Engineer: The site on this Pseudomonas DUF1652 domain-containing protein mixes oily side chains with acids, bases and small polar groups. How does a 64-residue minibinder cover the greasy parts without stranding the charges?

The target is: MFLSALELRNIVESSFLPKRCQCTLSPDLKMTVKVYSDGETDQLELLKTGIDANSLNGCREIKDLINELRSDMEHQANTQTLHPDRQAL

The starting binder is: SEEEQIIKQFKILIKILQYKLDPEFTLEFLKEKLEKIEEKGSGEVAEKIKKIIKKAIKKLEKEN

Folding the sequences together gives this model.
Amino acid sequence: MFLSALELRNIVESSFLPKRCQCTLSPDLKMTVKVYSDGETDQLELLKTGIDANSLNGCREIKDLINELRSDMEHQANTQTLHPDRQAL
Amino acid sequence: SEEEQIIKQFKILIKILQYKLDPEFTLEFLKEKLEKIEEKGSGEVAEKIKKIIKKAIKKLEKEN
Repeated sequence: MFLSALELRNIVESSFLPKRCQCTLSPDLKMTVKVYSDGETDQLELLKTGIDANSLNGCREIKDLINELRSDMEHQANTQTLHPDRQAL
Repeated sequence: SEEEQIIKQFKILIKILQYKLDPEFTLEFLKEKLEKIEEKGSGEVAEKIKKIIKKAIKKLEKEN
């Protein structure tokens, strides 16, 4: 049970719409995900590399990946916009 | 247009979910996406995506 590389990329990239997302998959099944801001600037909000796509063998694994990427994006956005007093997480 | 491309891409996603993954996962995925867009999404494209998701959820719940 598995998806093609194109189908997997479509699922990941579309999960972040309307934000632009670039998902690439290397021949050794390592995935890189880049998510950009949806404003006037193309600021990189998430860069995740080294994802083992070989382990994405079912619905649960795919859902877990998407949730992890979303959590990472929120965490990276908060730390990149750090203000000493901005700890309201 | 850019908006038409985003809408088309999202419709393709729904088809992939329906045909390659089970209906329960598809419903859960769509409901989570809707929740995230309602929390943080703004703008015309986000509103159109929400409408598409709501229609797809309603259709899947009727059929299953």

Analyst: It begins with two helices. The first lies along the target's E7, I11, S14 and L17, and the second passes the target's C59, K63 and R70. Every structure and effect here comes from computation, and none has been confirmed by experiment.

Engineer: What happens with L13N, F29P and K40R together?

Analyst: This candidate severely underperforms in silico, with no dependable bound arrangement. Originally, the binder's L13 rests against target I11 and S14, F29 meets target S15, and K40 only grazes target E74. Asparagine removes a hydrophobic surface and proline tends to disrupt a helix, so either could be responsible, but the swaps are not separated. The start remains the running best.

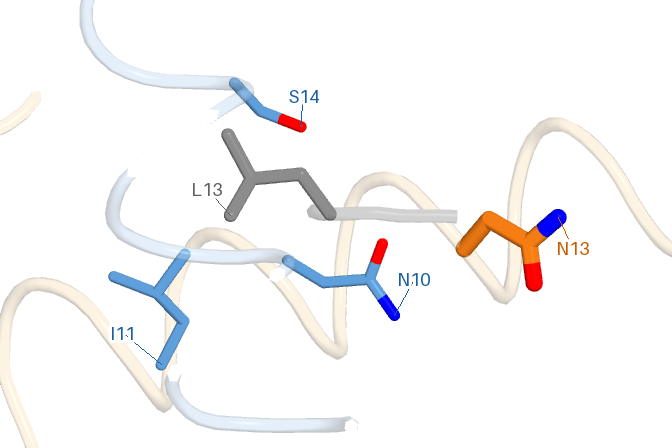
The L13N swap is overlaid on the earlier pose, with the old side chain gray, the new one orange, and target N10, I11 and S14 blue. Throughout, dashed lines are the polar contacts of just the one model drawn; the text follows the consensus of the predictions, so the two can differ.

Engineer: What about L21F, in the loop after the first helix?

Analyst: It is predicted to improve binding. Leucine touches target C59, whereas phenylalanine reaches target L3, I11 and I62 as well. The larger ring probably covers this hydrophobic patch more fully. This becomes the running best.

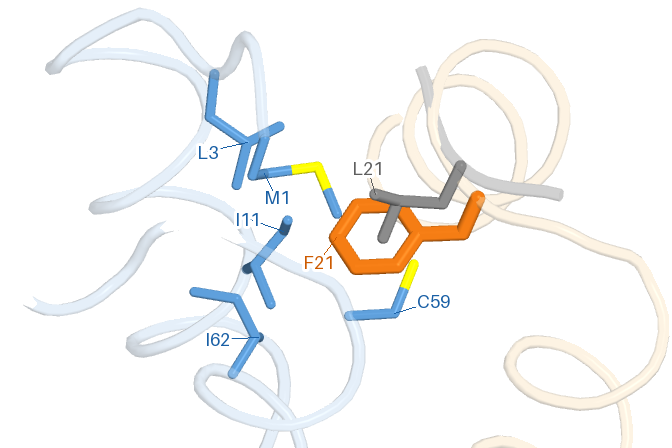
L21F is shown with target L3, I11, C59 and I62.

Engineer: And E32F, on the second helix?

Analyst: That swap is predicted to destabilize the complex badly. The glutamate sits at the edge of contact with target K63, N67 and R70, and with phenylalanine the binder has no reliable placement. A bulky, nonpolar ring plausibly suits those polar neighbors poorly, so it is dropped.

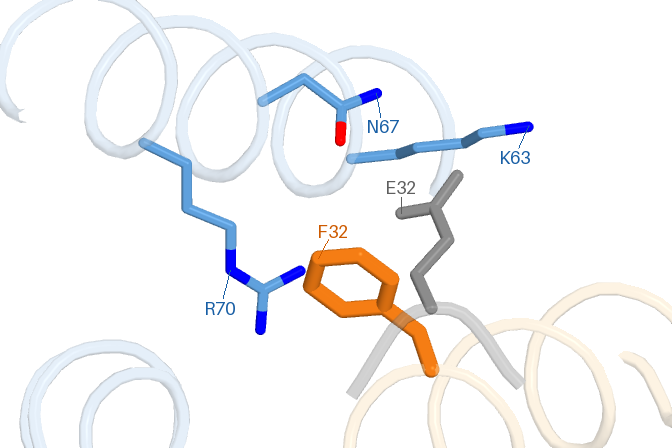
E32F appears beside target K63, N67 and R70.

Engineer: How does E32R fare?

Analyst: It is predicted to be very harmful, again leaving the docking uncertain. Arginine would replace a negative charge with a positive one near target K63 and R70, which suggests repulsion. Even a residue making little direct contact can be constrained by its surroundings. E32 stays.

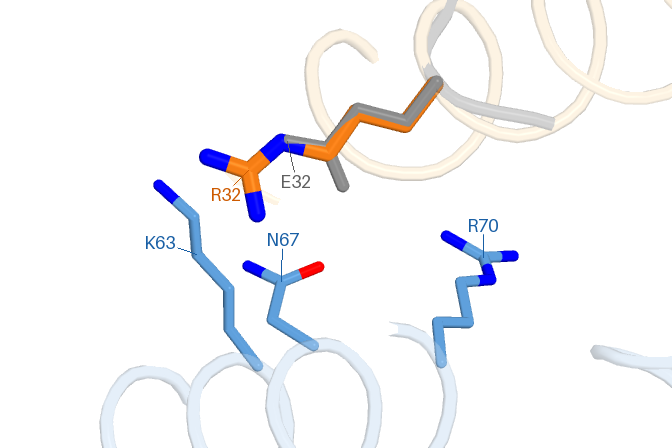
E32R is superimposed on the earlier pose near target K63, N67 and R70.

Engineer: What do F10W, E28Q and K33F do as a group?

Analyst: They are predicted to impair binding. On the first helix, W10 keeps the old ring's contact with target L17. On the second, Q28 gives up a salt bridge to target K63, and F33 trades hydrogen bonds to the backbone of target S15 and L17 for contact with S15. The binder's F29 and E32 now touch K63, but F25 leaves it and F21 leaves target I11. No single swap can be blamed, and none is kept.

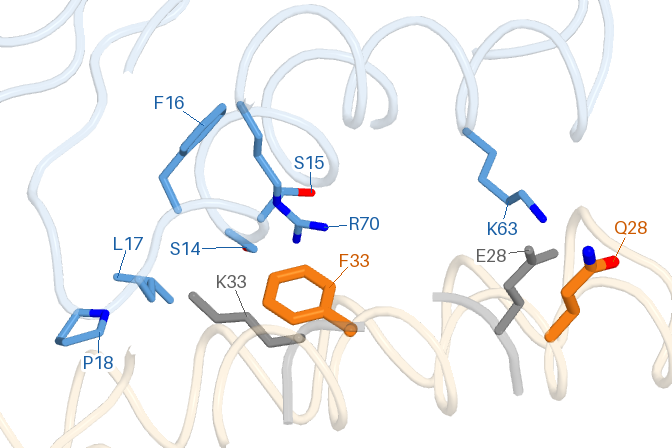
K33F and E28Q are drawn with target S15, L17, K63 and R70.

Engineer: And K33R alone?

Analyst: The candidate underperforms in silico. Arginine keeps the hydrogen bond to the backbone of target L17 but loses the one to S15, and its positive charge lies close to target R70. The binder's F29 also loses contact with target I66. The bulkier basic group may fit awkwardly here, so lysine remains.

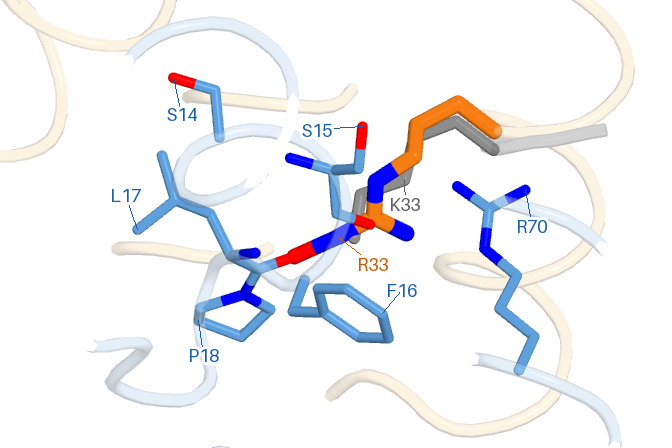
K33R is displayed among target S15, L17 and R70.

Engineer: What about K33T?

Analyst: This one is predicted to be harmless, though no real gain. Threonine gives up the backbone hydrogen bonds and only skims target R70. Elsewhere, the binder's F25 gains target R60 and K36 gains target R70, while F21 loses target I11. Those bonds therefore seem replaceable, and losing one is unlikely to explain the arginine result by itself. The running best keeps K33.

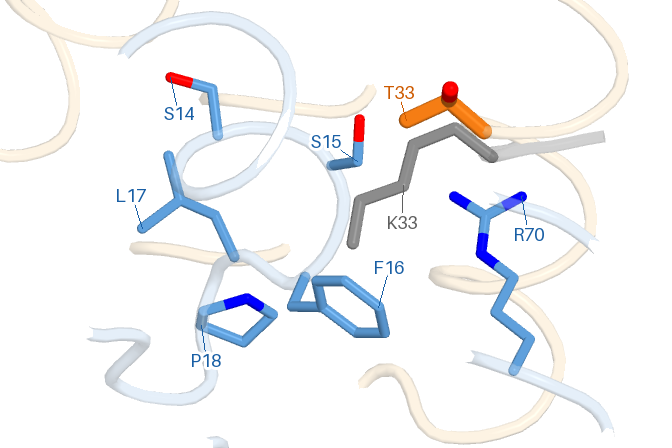
K33T is pictured with target S15, L17 and R70.

Engineer: How does the combination of F10Y, I16L and E28T do?

Analyst: It is predicted to impair binding sharply, and the model cannot place the binder with confidence. In the running best, F10 lies against target L17, I16 covers target E7, N10 and I11, and E28 forms a salt bridge with target K63. With all of these disturbed at once, this candidate cannot identify a culprit, and it is set aside.

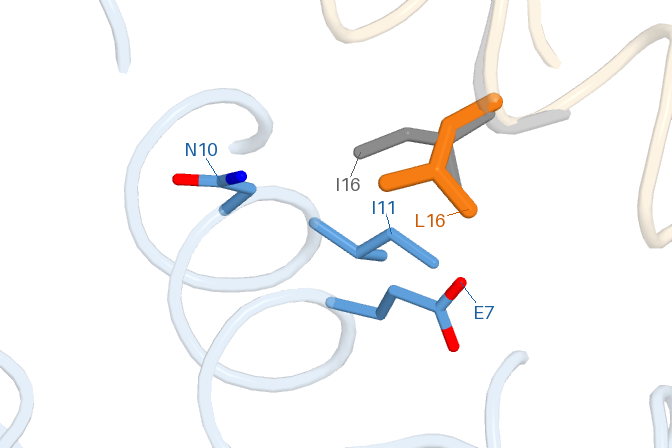
I16L is seen next to target E7, N10 and I11.

Engineer: What does K20A do, at the end of the first helix?

Analyst: A large destabilization of the complex is predicted, with no trustworthy pose left. The lysine lies along target L3 and E7, forms a salt bridge with E7, and donates a hydrogen bond to the backbone of target F2. Alanine has neither the reach nor the charge for that, which probably explains the loss. K20 stays.

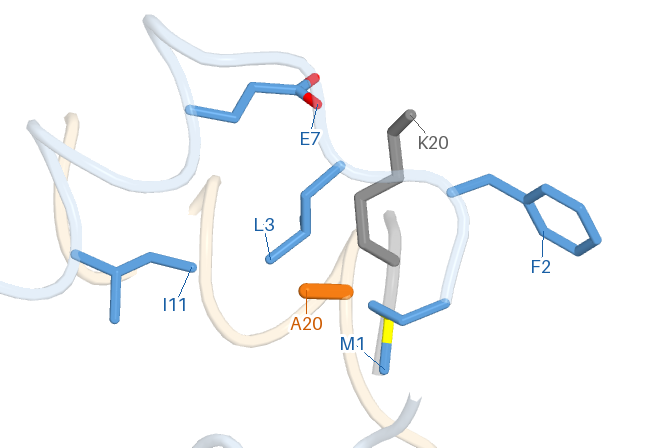
K20A is laid onto the earlier pose alongside target F2, L3 and E7.

Engineer: And F29W, on the second helix?

Analyst: It is predicted to be harmful. Phenylalanine contacts target I66 in the running best, while tryptophan meets target S15 instead. The binder's K36 picks up target R70, but exchanging a hydrophobic partner for a small polar one looks like a poor trade. F29 is retained.

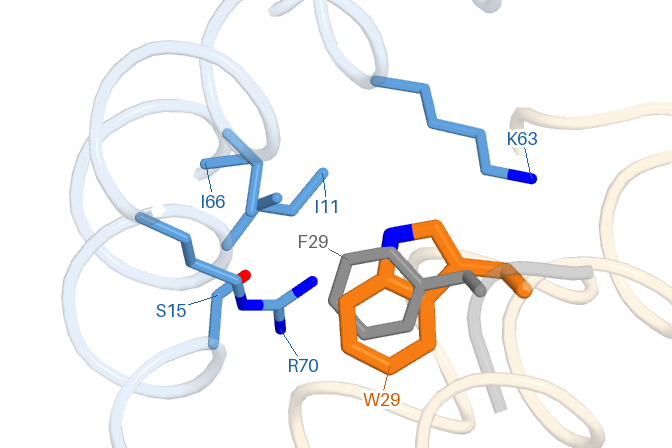
F29W is shown with target S15, I66 and R70.

Engineer: What about E32D?

Analyst: This candidate outperforms in silico and becomes the running best. Glutamate only brushes target K63, N67 and R70, whereas aspartate makes a salt bridge with K63. Being one carbon shorter seems to put the acid in a better position. Together with the phenylalanine and arginine results, that points to a preference for a compact negative group.

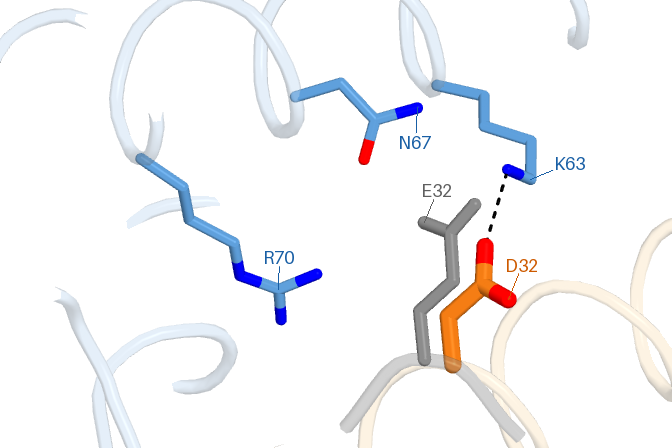
E32D appears with target K63, N67 and R70.

Engineer: What happens when I16L, K20R and K36F are added?

Analyst: The set is predicted to stabilize the complex. L16 keeps target E7 and I11 but releases N10. R20 holds the contact with target L3 and the salt bridge to E7, without the backbone bond to F2. On the second helix, K36 touches the target's terminal L89, while F36 lies against target R70 and M73, whose long side chains can support a ring.

The binder's D32 also gains a hydrogen bond to target N67, F29 meets target K63, and K40 meets target E74, although F21 loses target I11. All three swaps enter the running best, and the credit belongs to the group.

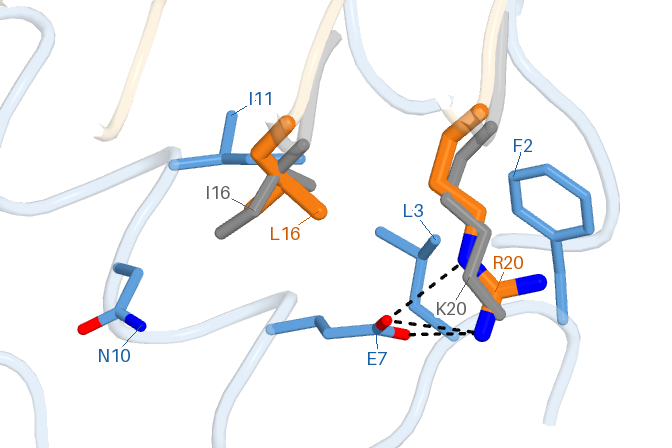
K20R and I16L are drawn with target F2, L3, E7, N10 and I11.

Engineer: How does F10M compare, on the first helix?

Analyst: It is predicted to leave binding essentially unchanged. Methionine has only a glancing contact with target L17, where phenylalanine sits snugly, and the binder's V45 loses target P18. An aromatic ring appears optional here, but with nothing gained, F10 stays.

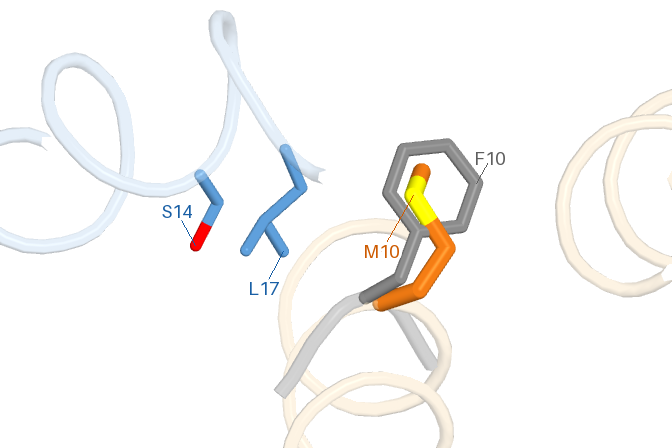
F10M is displayed beside target S14 and L17.

Engineer: And R20E?

Analyst: Binding is predicted to be impaired. Glutamate still touches target L3, but the salt bridge with target E7 gives way to neighboring negative charges. Considering alanine too, I infer that both length and positive charge help at this position. R20 remains.

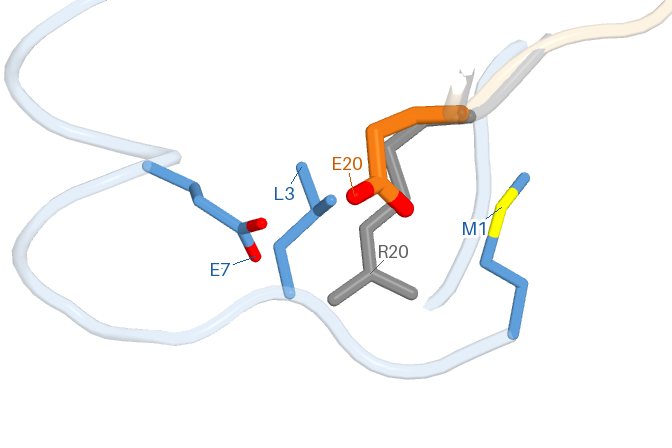
R20E is pictured near target M1, L3 and E7.

Engineer: What about F25E, early in the second helix?

Analyst: The swap is predicted to be helpful and joins the running best. Phenylalanine contacts target C59 and R60, and glutamate keeps only C59. The binder's own L17 now reaches target I11, and D32 nestles against target K63. An acid may suit the basic surroundings, but it forms no salt bridge, so the contacts explain the gain only partly.

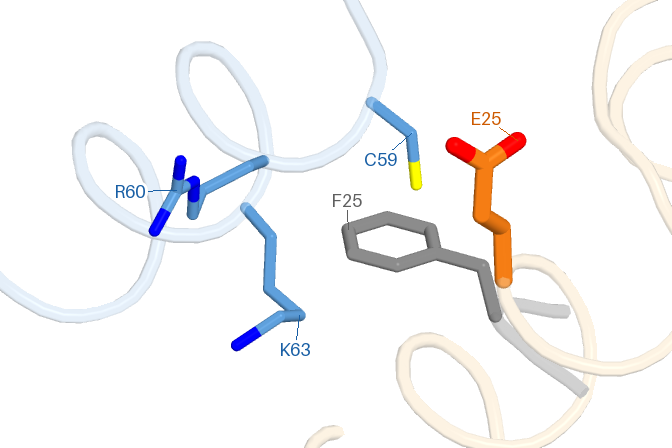
F25E is seen with target C59, R60 and K63.

Engineer: And F10Y on its own?

Analyst: It underperforms in silico by a wide margin. Tyrosine keeps the contact with target L17 and adds hydrogen bonds to the backbone of target S14 and L17. However, the binder's Q9 loses its bond to S14 and K33 loses its bond to target L17, while E28 exchanges close packing for a salt bridge with target K63.

Accommodating the hydroxyl may disturb its neighbors, though the size of the drop is not obvious from the contacts. The swap is dropped, and it could also have contributed to the earlier result with I16L and E28T.

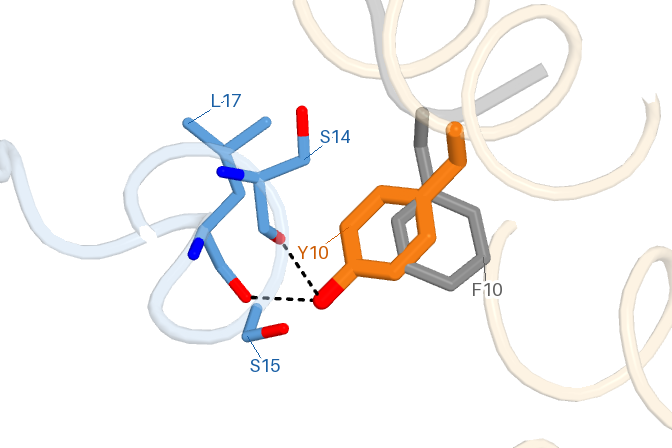
F10Y is shown against target S14, S15 and L17.

Engineer: Which design comes out best overall?

Analyst: The one carrying I16L, K20R, L21F, F25E, E32D and K36F. It far outperforms the start in silico, and its interface is predicted with confidence.

Its sequence is: SEEEQIIKQFKILIKLLQYRFDPEETLEFLKDKLEFIEEKGSGEVAEKIKKIIKKAIKKLEKEN

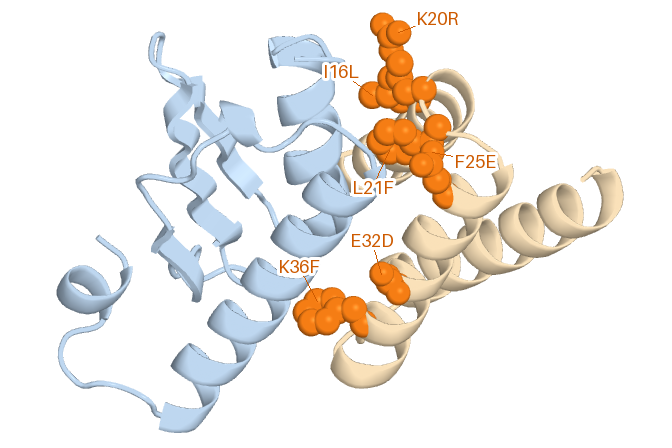
The whole final complex has the target in pale blue, the binder in pale orange, and side chains that differ from the start as orange spheres.

Engineer: So what does this target want from a binder?

Analyst: The predictions favor hydrophobic coverage with well-placed charges around it. In the final model, the binder's L13, L16, L17 and F29 gather around target I11, while I6, F10 and I49 cover target L17. Phenylalanine is favored over leucine at binder position 21, although its final contact is with target C59 alone, and over tryptophan at 29. F36 against target R70 and M73 is supported only as part of a group.

For charge, the predictions favor a long basic residue at binder position 20 facing target E7, a short acid at 32 facing target K63 and N67, and glutamate over phenylalanine at 25. They tolerate methionine at 10 and threonine at 33. They disfavor alanine or glutamate at 20, phenylalanine or arginine at 32, arginine at 33, and tyrosine at 10, despite its extra hydrogen bonds.